The target is 7,8-dihydroneopterin aldolase from Verrucomicrobiota.

Target sequence: MDEIIIEKIKLRGKHGCFAAERDELRDFEVSMRLRLPFERAAKTDDLSDTVDYPSAMAVAEGVLAGESVRLIEKLADMIAERLFIRFPILREADVEVAKLGVDVGFKFEKISARVFRRRSDYIKE

Starting antibody Fv, numbered sequentially along each chain: VH: EVQLVQSGAEVKKPGSSVKVSCKASGYTFSVQYIHWVRQAPGQGLEWIGEIQTLYGVTNYNQKFKDRATLTVDKSTSTAYMELSSLRSEDTAVYYCARNERPYSTDLGLGIWGQGTLVTVSS VL: DIQMTQSPSSVSASVGDRVTITCKASQGIRYWLAWYQQKPGKSPKLLIYAGGKRASGVPSRFSDSGSGTDFTLTISSLQPEDFATYFCQQLLTPLLTFGGGTKVEIK

Folding the sequences together gives this model.
């Protein structure tokens, strides 16, 4: 299935299992693969026939700027659900949320959670 | 802090058009949706449509699709709703509204304009 | 389109009463529902948004319950400032739909 790929949206938010992480802004990256057929958009050249990527990025920003949660798995699930709500044409989505600068006694660059979702996981038609 | 300020009341004749403005203040230019909702006297709320402020992507209630036109002037942070072929049934208060978080409709409409009364008569 | 059916259309109540208002969706909407309060001559005010969270400044006497298709707004102890019309709204799709409203009047 055709897909729009948005990689490494730089966002900040107050999320994590430690109370300090919910009290101050931390760095996150959001990536998404948005699956829908391109046939109509390719014919019409019209934004209404596709997912406009600034709006998709704004969904991710809204989730990250919103109410604090503990798990990046939860953030990824919330973003996926809201993408399907925003875009009726969207059929499948992969959403990855990466948390940077995590100190848990090991050295690593980032930790990510990725969800794979279909529209029917949230919306019955 | 964030405010939506609408144009003043209008009196229109059947068959004419009306254009209501909704000026946003207290926010930076960013991607968001401005919704338009109307309320006839003594009645409930009816969604007309929405417009995305960056690219002008619109969604309309099918009832209004042939008569309503939503536009945005990014330079003035102003959204417009134009309704054509007015009838007496179009007499209502027209509201613009948005989410408190400007990027999504899925949390509810937290910021409303003051409303614009449009009266369609004789 | 998702139709929202709200009942009752009006209710007469006294200060201190417990008031319940119901809202039914034509299909499952999980928890994607908001409630608004509107006083005469004023714009609607967001009261409770998706997941049952009260909007900023909304007193704790307002709560909602339900999921799927059946939802209830409860005012646990009615105050003088609560006499208003209340609307539900589904948030599952961008094609927004509202309930018909419930007017809460002084008895």
């Amino acid at each position: 299935m055709d897909e729009i790929i948005i990689e490494k949206i730089k966002l900040r938010g107050k999320h994590g299992c430690f109370a300090a992480e919910r009290d101050e802004l931390r760095d996150f990256e959001v990536s998404m693969r948005l699956r829908l057929p391109f046939e109509r958009a390719a014919k019409t050249d019209d934004l209404s026939d596709t997912v406009d990527y600034p709006s998709a990025m704004a969904v991710a920003e809204g989730v990250l700027a919103g109410e604090s949660v503990r798990l990046i798995e939860k953030l990824a699930d919330m973003i996926a659900e809201r993408l399907f709500i925003r875009f009726p044409i969207l059929r499948e989505a992969d959403v990855e949320v990466a948390k940077l600068g995590v100190d848990v006694g090991f050295k690593f660059e980032k930790i990510s959670a990725r969800v794979f979702r279909r529209r029917s996981d949230y919306i019955k038609e | 802090e964030v405010q939506l300020v609408q144009s003043g009341a209008e009196v229109k004749k059947p068959g004419s058009s009306v254009k209501v403005s909704c000026k946003a203040s207290g926010y930076t230019f960013s991607v968001q949706y401005i919704h338009w909702v109307r309320q006839a006297p003594g009645q409930g709320l009816e969604w007309i449509g929405e417009i995305q402020t960056l690219y002008g992507v619109t969604n309309y209630n099918q009832k209004f699709k042939d008569r309503a036109t939503l536009t945005v002037d990014k330079s003035t942070s102003t959204a417009y709703m134009e309704l054509s072929s007015l009838r007496s049934e179009d007499t209502a208060v027209y509201y613009c509204a948005r989410n408190e978080r400007p990027y999504s409709t899925d949390l509810g409409l937290g910021i409303w304009g003051q409303g614009t009364l449009v009266t369609v008569s004789s | 389109d998702i139709q929202m059916t709200q009942s009752p259309s009006s209710v007469s109540a006294s200060v201190g009463d417990r008031v319940t208002i119901t809202c039914k969706a034509s299909q499952g909407i999980r928890y994607w529902l908001a409630w608004y309060q509107q006083k005469p001559g004023k714009s609607p005010k967001l009261l409770i948004y998706a997941g049952g969270k009260r909007a900023s400044g909304v007193p704790s006497r307002f709560s909602d319950s339900g999921s799927g298709t059946d939802f209830t707004l409860t005012i646990s102890s009615l105050q003088p400032e609560d006499f208003a019309t209340y609307f539900c709204q589904q948030l599952l799709t961008p094609l927004l739909t509202f309930g018909g409203g419930t007017k809460v009047e002084i008895k």

All structures and binding outcomes here are predicted, not measured.

Per the model, VH S30->T/R101->E probably lowers affinity for the target sharply. In the starting design, VH S30 makes no stable contact and VH R101, in CDR-H3, only grazes target A65 and G66. The mutant cannot be placed reliably on the target. The new glutamate may be repelled by nearby target E67, although the two mutations are not separated.

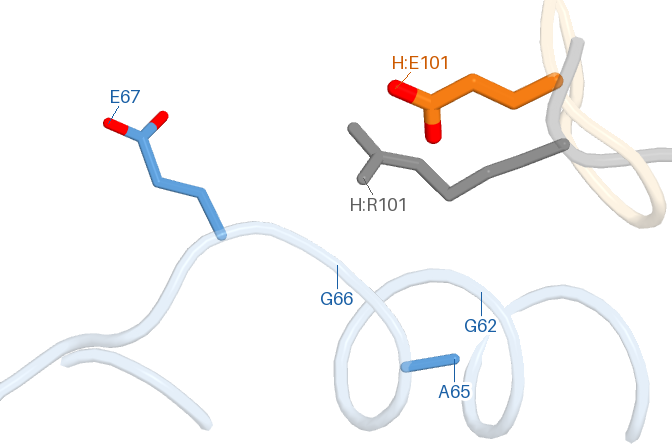
VH R101->E near target G62, A65, G66 and E67, with the old side chain gray, the new one orange and the target blue. Throughout, dashed lines are the polar contacts of just the one model drawn; only those that persist from model to model count as bonds in the text.

The model suggests that VH E50->F/S104->P leaves affinity far lower than before. In the parent, VH E50 in CDR-H2 forms a salt bridge with target R86, and VH S104 brushes target R82. No dependable complex emerges for the mutant. Phenylalanine cannot replace the charge pair and proline may distort CDR-H3, so either could be responsible.

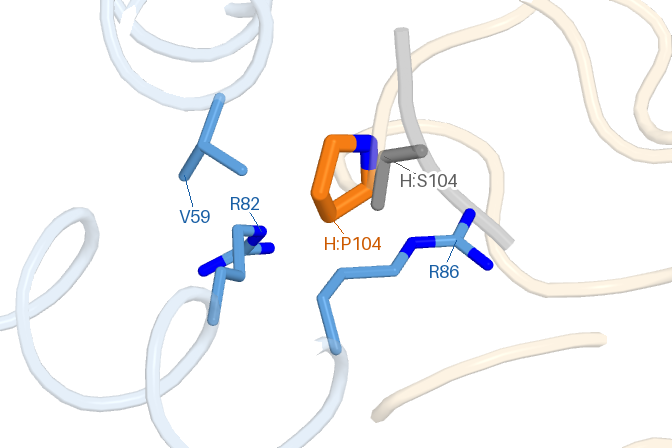
VH S104->P with target V59, R82 and R86.

The predicted affinity of VH L54->F/G108->Q comes out far ahead of the parent's, and this mutant becomes the parent. VH F54 rests against target P54, as the leucine did, while VH 108 has no lasting contact before or after. In CDR-H3, VH Y103 gains packing on target A65, and VH T105 on target A58 and V59; VL K53 loses its packing on target E67. An aromatic ring suits a proline surface, and replacing glycine may steady CDR-H3, but this comparison cannot divide the credit.

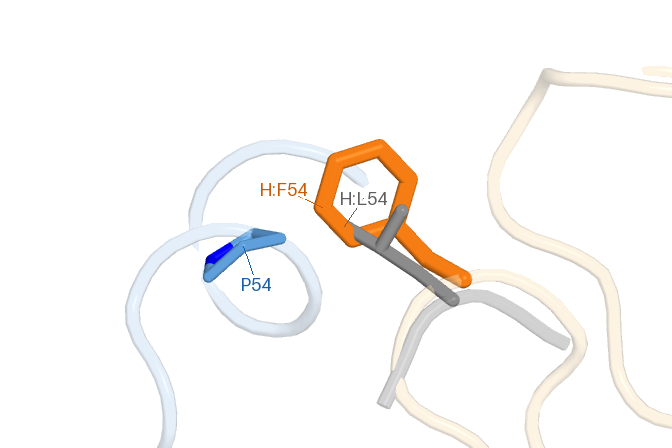
VH L54->F beside target P54.

VH Y55->N/VL Y31->K is expected to leave binding about unchanged, and the parent is kept. VH Y55 lies against target L47 and P54; asparagine keeps the first contact and trades the second for a hydrogen bond to target D52. VL K31 loses the tyrosine's hydrogen bond to target E81. Either the new bond offsets the losses, or the lost contacts contribute little.

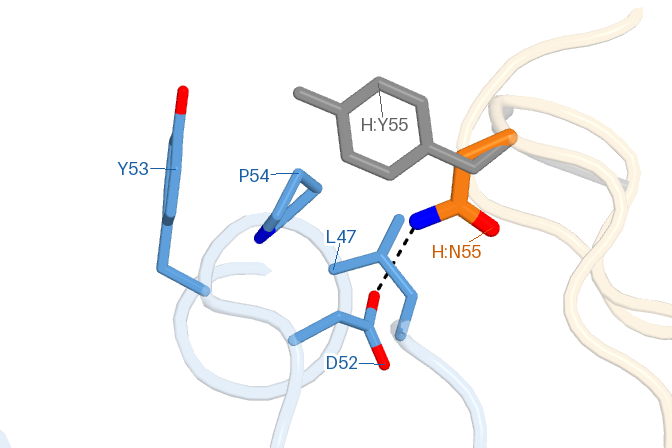
VH Y55->N with target L47, D52, Y53 and P54.

Under VH T105->V/D106->G, modelled binding is much worse. VH V105 keeps the threonine's contact with target V59 but not with A58. VH G106 gives up both the packing and the salt bridge to target R82, and VL R30 loses its hydrogen bond to the target Y122 backbone. The missing charge pair is a plausible cause, though the loss of the threonine hydroxyl may also matter.

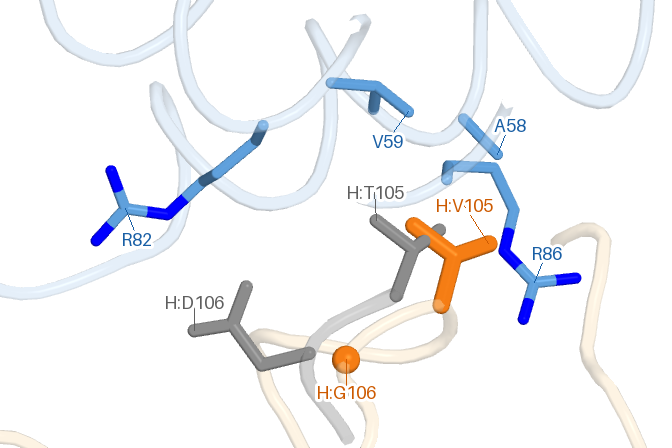
VH T105->V/D106->G with target A58, V59, R82 and R86.

In the VH S104->D/L107->D mutant, the predicted hold on the target is far weaker. In the parent, VH S104 lightly touches target G62 and VH L107 packs against target I85. The mutant yields no trustworthy binding geometry. Aspartate is a poor partner for isoleucine, and two more carboxylates around VH D106 may strain the loop through repulsion.

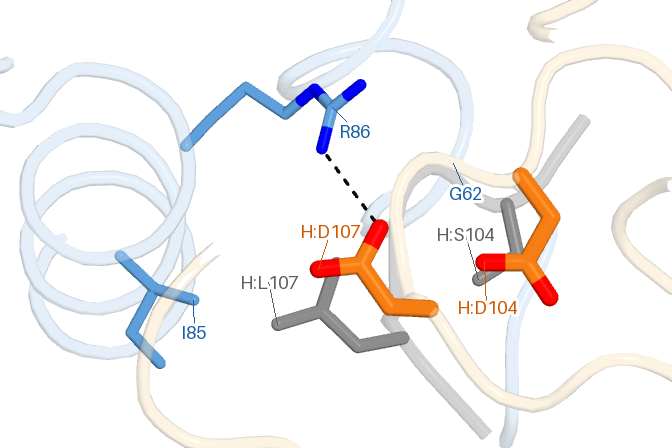
VH S104->D/L107->D with target G62, I85 and R86.

Per the model, VH F54->L/VL Y31->K probably does not alter affinity appreciably, so the parent stays. The restored leucine still meets target P54, and VL K31 again loses the bond to target E81. VL R30 gains packing on target Y122, while VH V57, Y103 and D106 lose packing on target S48, A65 and R82, respectively. The VH F54 ring thus appears dispensable. This hints that VH Q108 drives the earlier gain, although the accompanying VL mutation prevents a clean attribution.

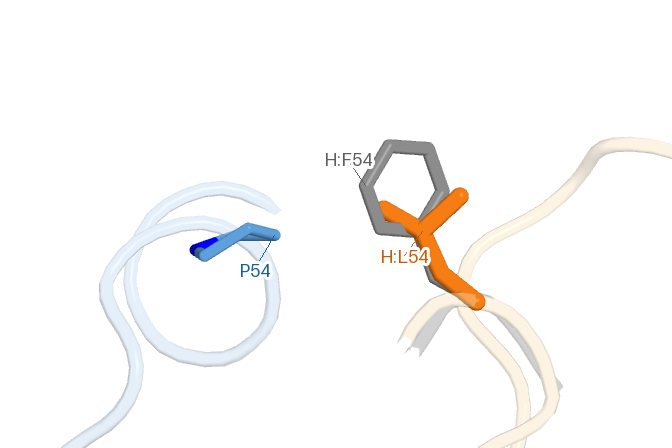
VH F54->L beside target P54.

The model suggests that VH R101->N/D106->G leaves affinity lower than before. VH N101 drops the marginal contacts with target A65 and G66, and VH G106 again abandons target R82. VH Y55 gains contact with target D52, but VH T105 leaves target V59 and VL L92 leaves target I85. A second decline with VH G106 supports a role for the salt bridge, and its smaller size suggests that the partner mutation also counts.

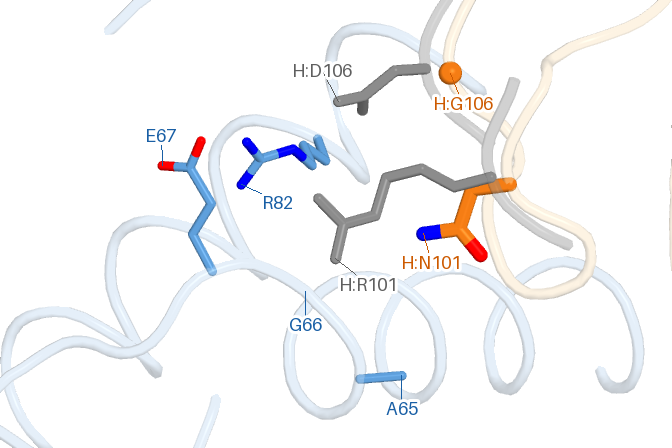
VH R101->N/D106->G with target A65, G66, E67 and R82.

The computed affinity of VL R30->K/W32->P comes out far behind the parent's. Both original CDR-L1 residues engage target E81, VL R30 through a salt bridge and VL W32 through a hydrogen bond and packing. The arginine also bonds to the target Y122 backbone, and the tryptophan covers target I85. The mutant has no reliable docked structure. Lysine preserves the charge, whereas proline removes the indole and constrains the backbone, making it the likelier, though unproven, cause.

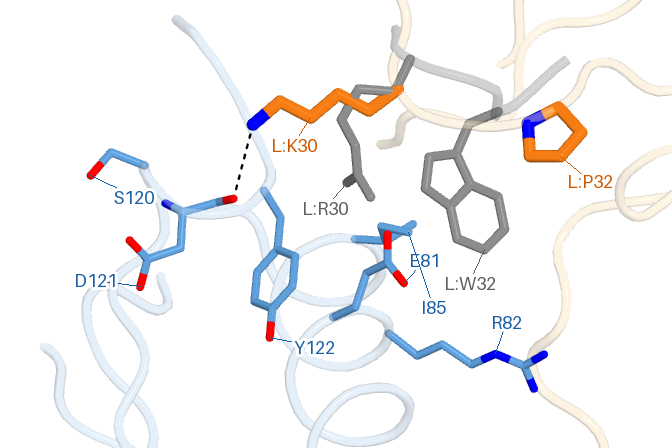
VL R30->K/W32->P with target E81, R82, I85 and Y122.

VH T105->V/VL L91->K is expected to weaken binding greatly. The mutated residues' own contacts do not explain this: VH V105 retains target A58 and V59 and bonds through its backbone to target R86, while VL 91 only skims target I85 in either form. Elsewhere, VH Y103 and D106 lose packing on target A65 and R82, respectively, and VL R30 loses its bond to target Y122. One or both mutations may therefore displace the surrounding loops.

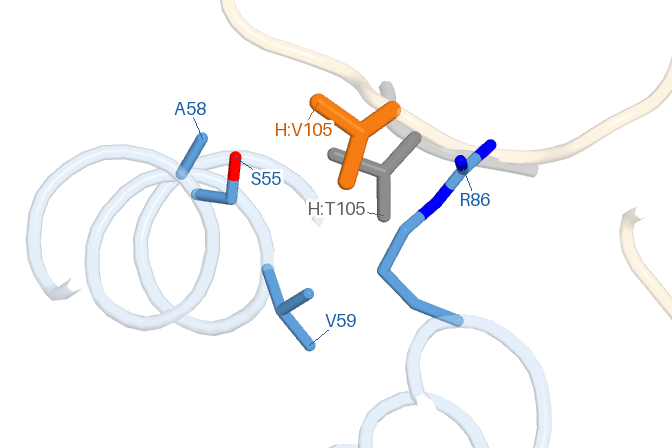
VH T105->V with target S55, A58, V59 and R86.

Under VH Y103->K/VL K53->G, predicted binding is worse. VH K103 keeps the tyrosine's packing on target E61 and adds a salt bridge there, but no longer reaches target A65. In CDR-L2, VL G53 removes a salt bridge with target E67, along with a like-charge approach to target R82. VH T105, VH D106 and VL R30 also shed contacts. The new charge pair and relieved repulsion apparently fail to cover these losses.

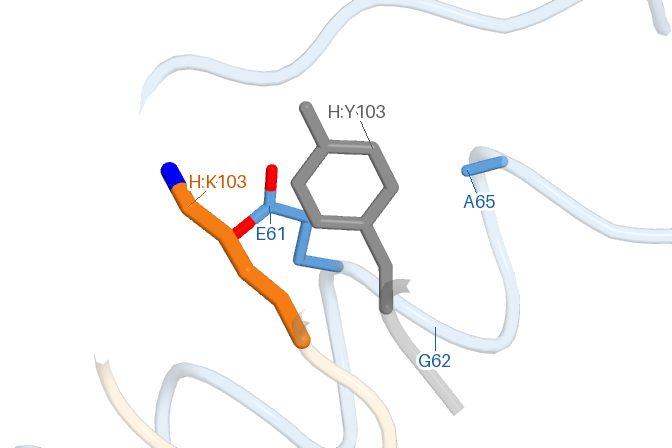
VH Y103->K with target E61, G62 and A65.

In the VH V31->N/D106->L mutant, the modelled hold on the target is much weaker. VH V31, in CDR-H1, sits against target P54 and A58; asparagine keeps the proline contact and bonds to its backbone but loses the alanine. VH L106 still touches target R82, without the salt bridge. VH Q52 also loses its bond to target D52, and VH Y103 its contact with target A65. Packing alone seems insufficient at VH 106, though VH N31 may share the blame.

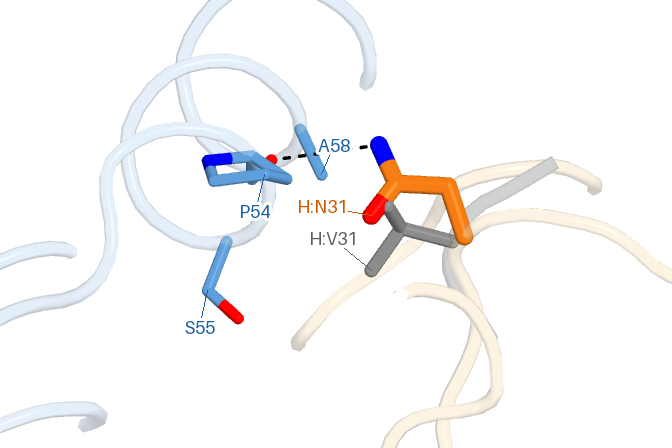
VH V31->N with target P54, S55 and A58.

Per the model, VH N99->G/R101->Q probably boosts affinity, and this mutant becomes the parent. VH 99 has no persistent contact in either form, and VH Q101 gives up the arginine's glancing contacts with target A65 and G66. Their neighbours rearrange: VH P102 gains packing on target A65, and VH Y103 moves from target E61 and A65 to G62 and G66. The benefit is probably indirect, with CDR-H3 settling against small residues that allow a close approach.

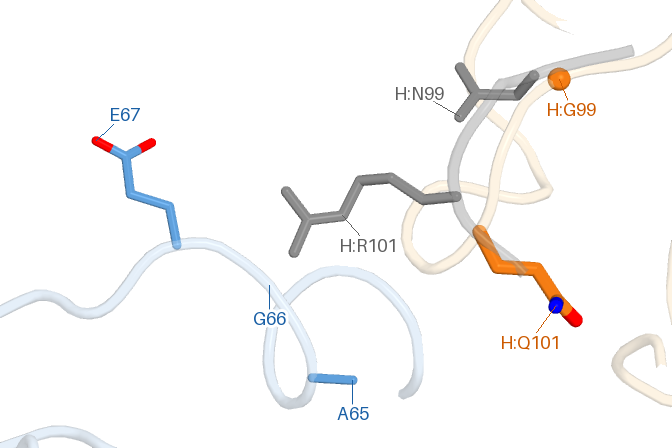
VH N99->G/R101->Q with target A65, G66 and E67.

The model suggests that VH Q52->R/T105->V leaves affinity far lower than before. VH R52 replaces hydrogen bonds to target D52 and S55 with a salt bridge to the aspartate. VH V105 contacts target V59 and R86 but loses target A58 and the backbone bond to target R86. VH Y33 gains a bond to that arginine, while VH V31, P102 and Y103 lose target P54, A65 and G66, respectively. The bulkier VH R52, the missing hydroxyl, or both may disturb the fit.

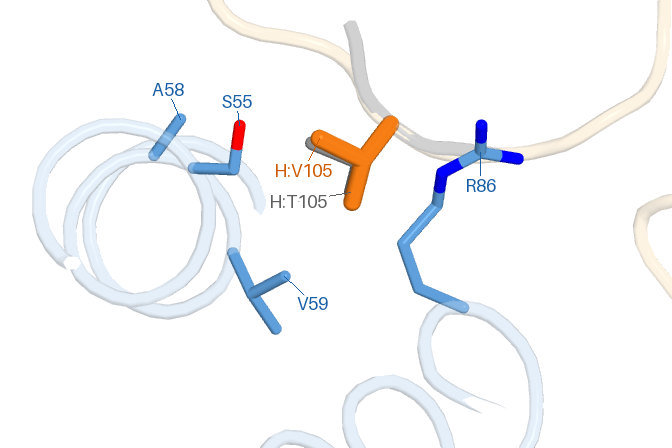
VH T105->V with target S55, A58, V59 and R86.

The best design carries VH L54->F/N99->G/R101->Q/G108->Q. It has a confidently modelled interface and is predicted to bind far better than the starting design.

Final sequence: VH: EVQLVQSGAEVKKPGSSVKVSCKASGYTFSVQYIHWVRQAPGQGLEWIGEIQTFYGVTNYNQKFKDRATLTVDKSTSTAYMELSSLRSEDTAVYYCARGEQPYSTDLQLGIWGQGTLVTVSS VL: DIQMTQSPSSVSASVGDRVTITCKASQGIRYWLAWYQQKPGKSPKLLIYAGGKRASGVPSRFSDSGSGTDFTLTISSLQPEDFATYFCQQLLTPLLTFGGGTKVEIK

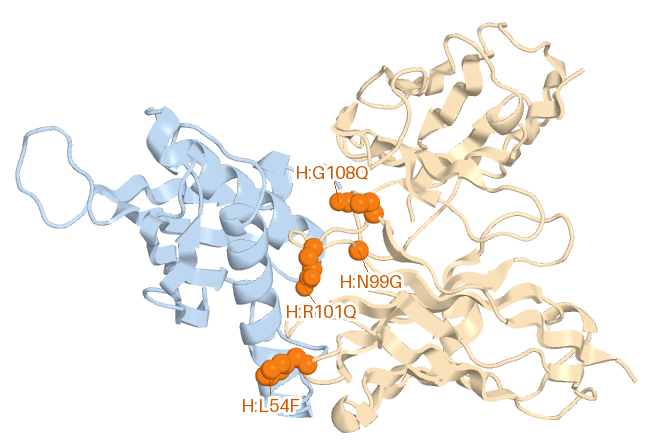
The final complex, with the target pale blue, the binder pale orange and the side chains that differ from the start as orange spheres.

The predictions favor a binder that matches the charges on the target helix bearing E81, R82 and R86. Acidic VH D106 and E50 pair with target R82 and R86, respectively, while basic VL R30 and aromatic VL W32 hold target E81. Neighbouring target I85 takes hydrophobic cover from VH L107, VL W32 and VL L92.

Along target P54 to G66, the preference is for close packing: a small nonpolar residue at VH 31, leucine or phenylalanine at VH 54, the rings of VH P102 and Y103, and threonine at VH 105. Neutral, polar VH Q52 serves target D52 and S55, while VH 55 and VL 31 appear more tolerant. Both predicted gains include CDR-H3 mutations with little direct contact, suggesting that loop shape matters.

Because the mutations come in pairs, individual verdicts remain inferences. The predictions nonetheless argue against removing the acids at VH 50 and 106, adding acids at VH 101, 104 or 107, placing proline at VH 104 or VL 32, using valine at VH 105, and sacrificing an existing fit for a new salt bridge.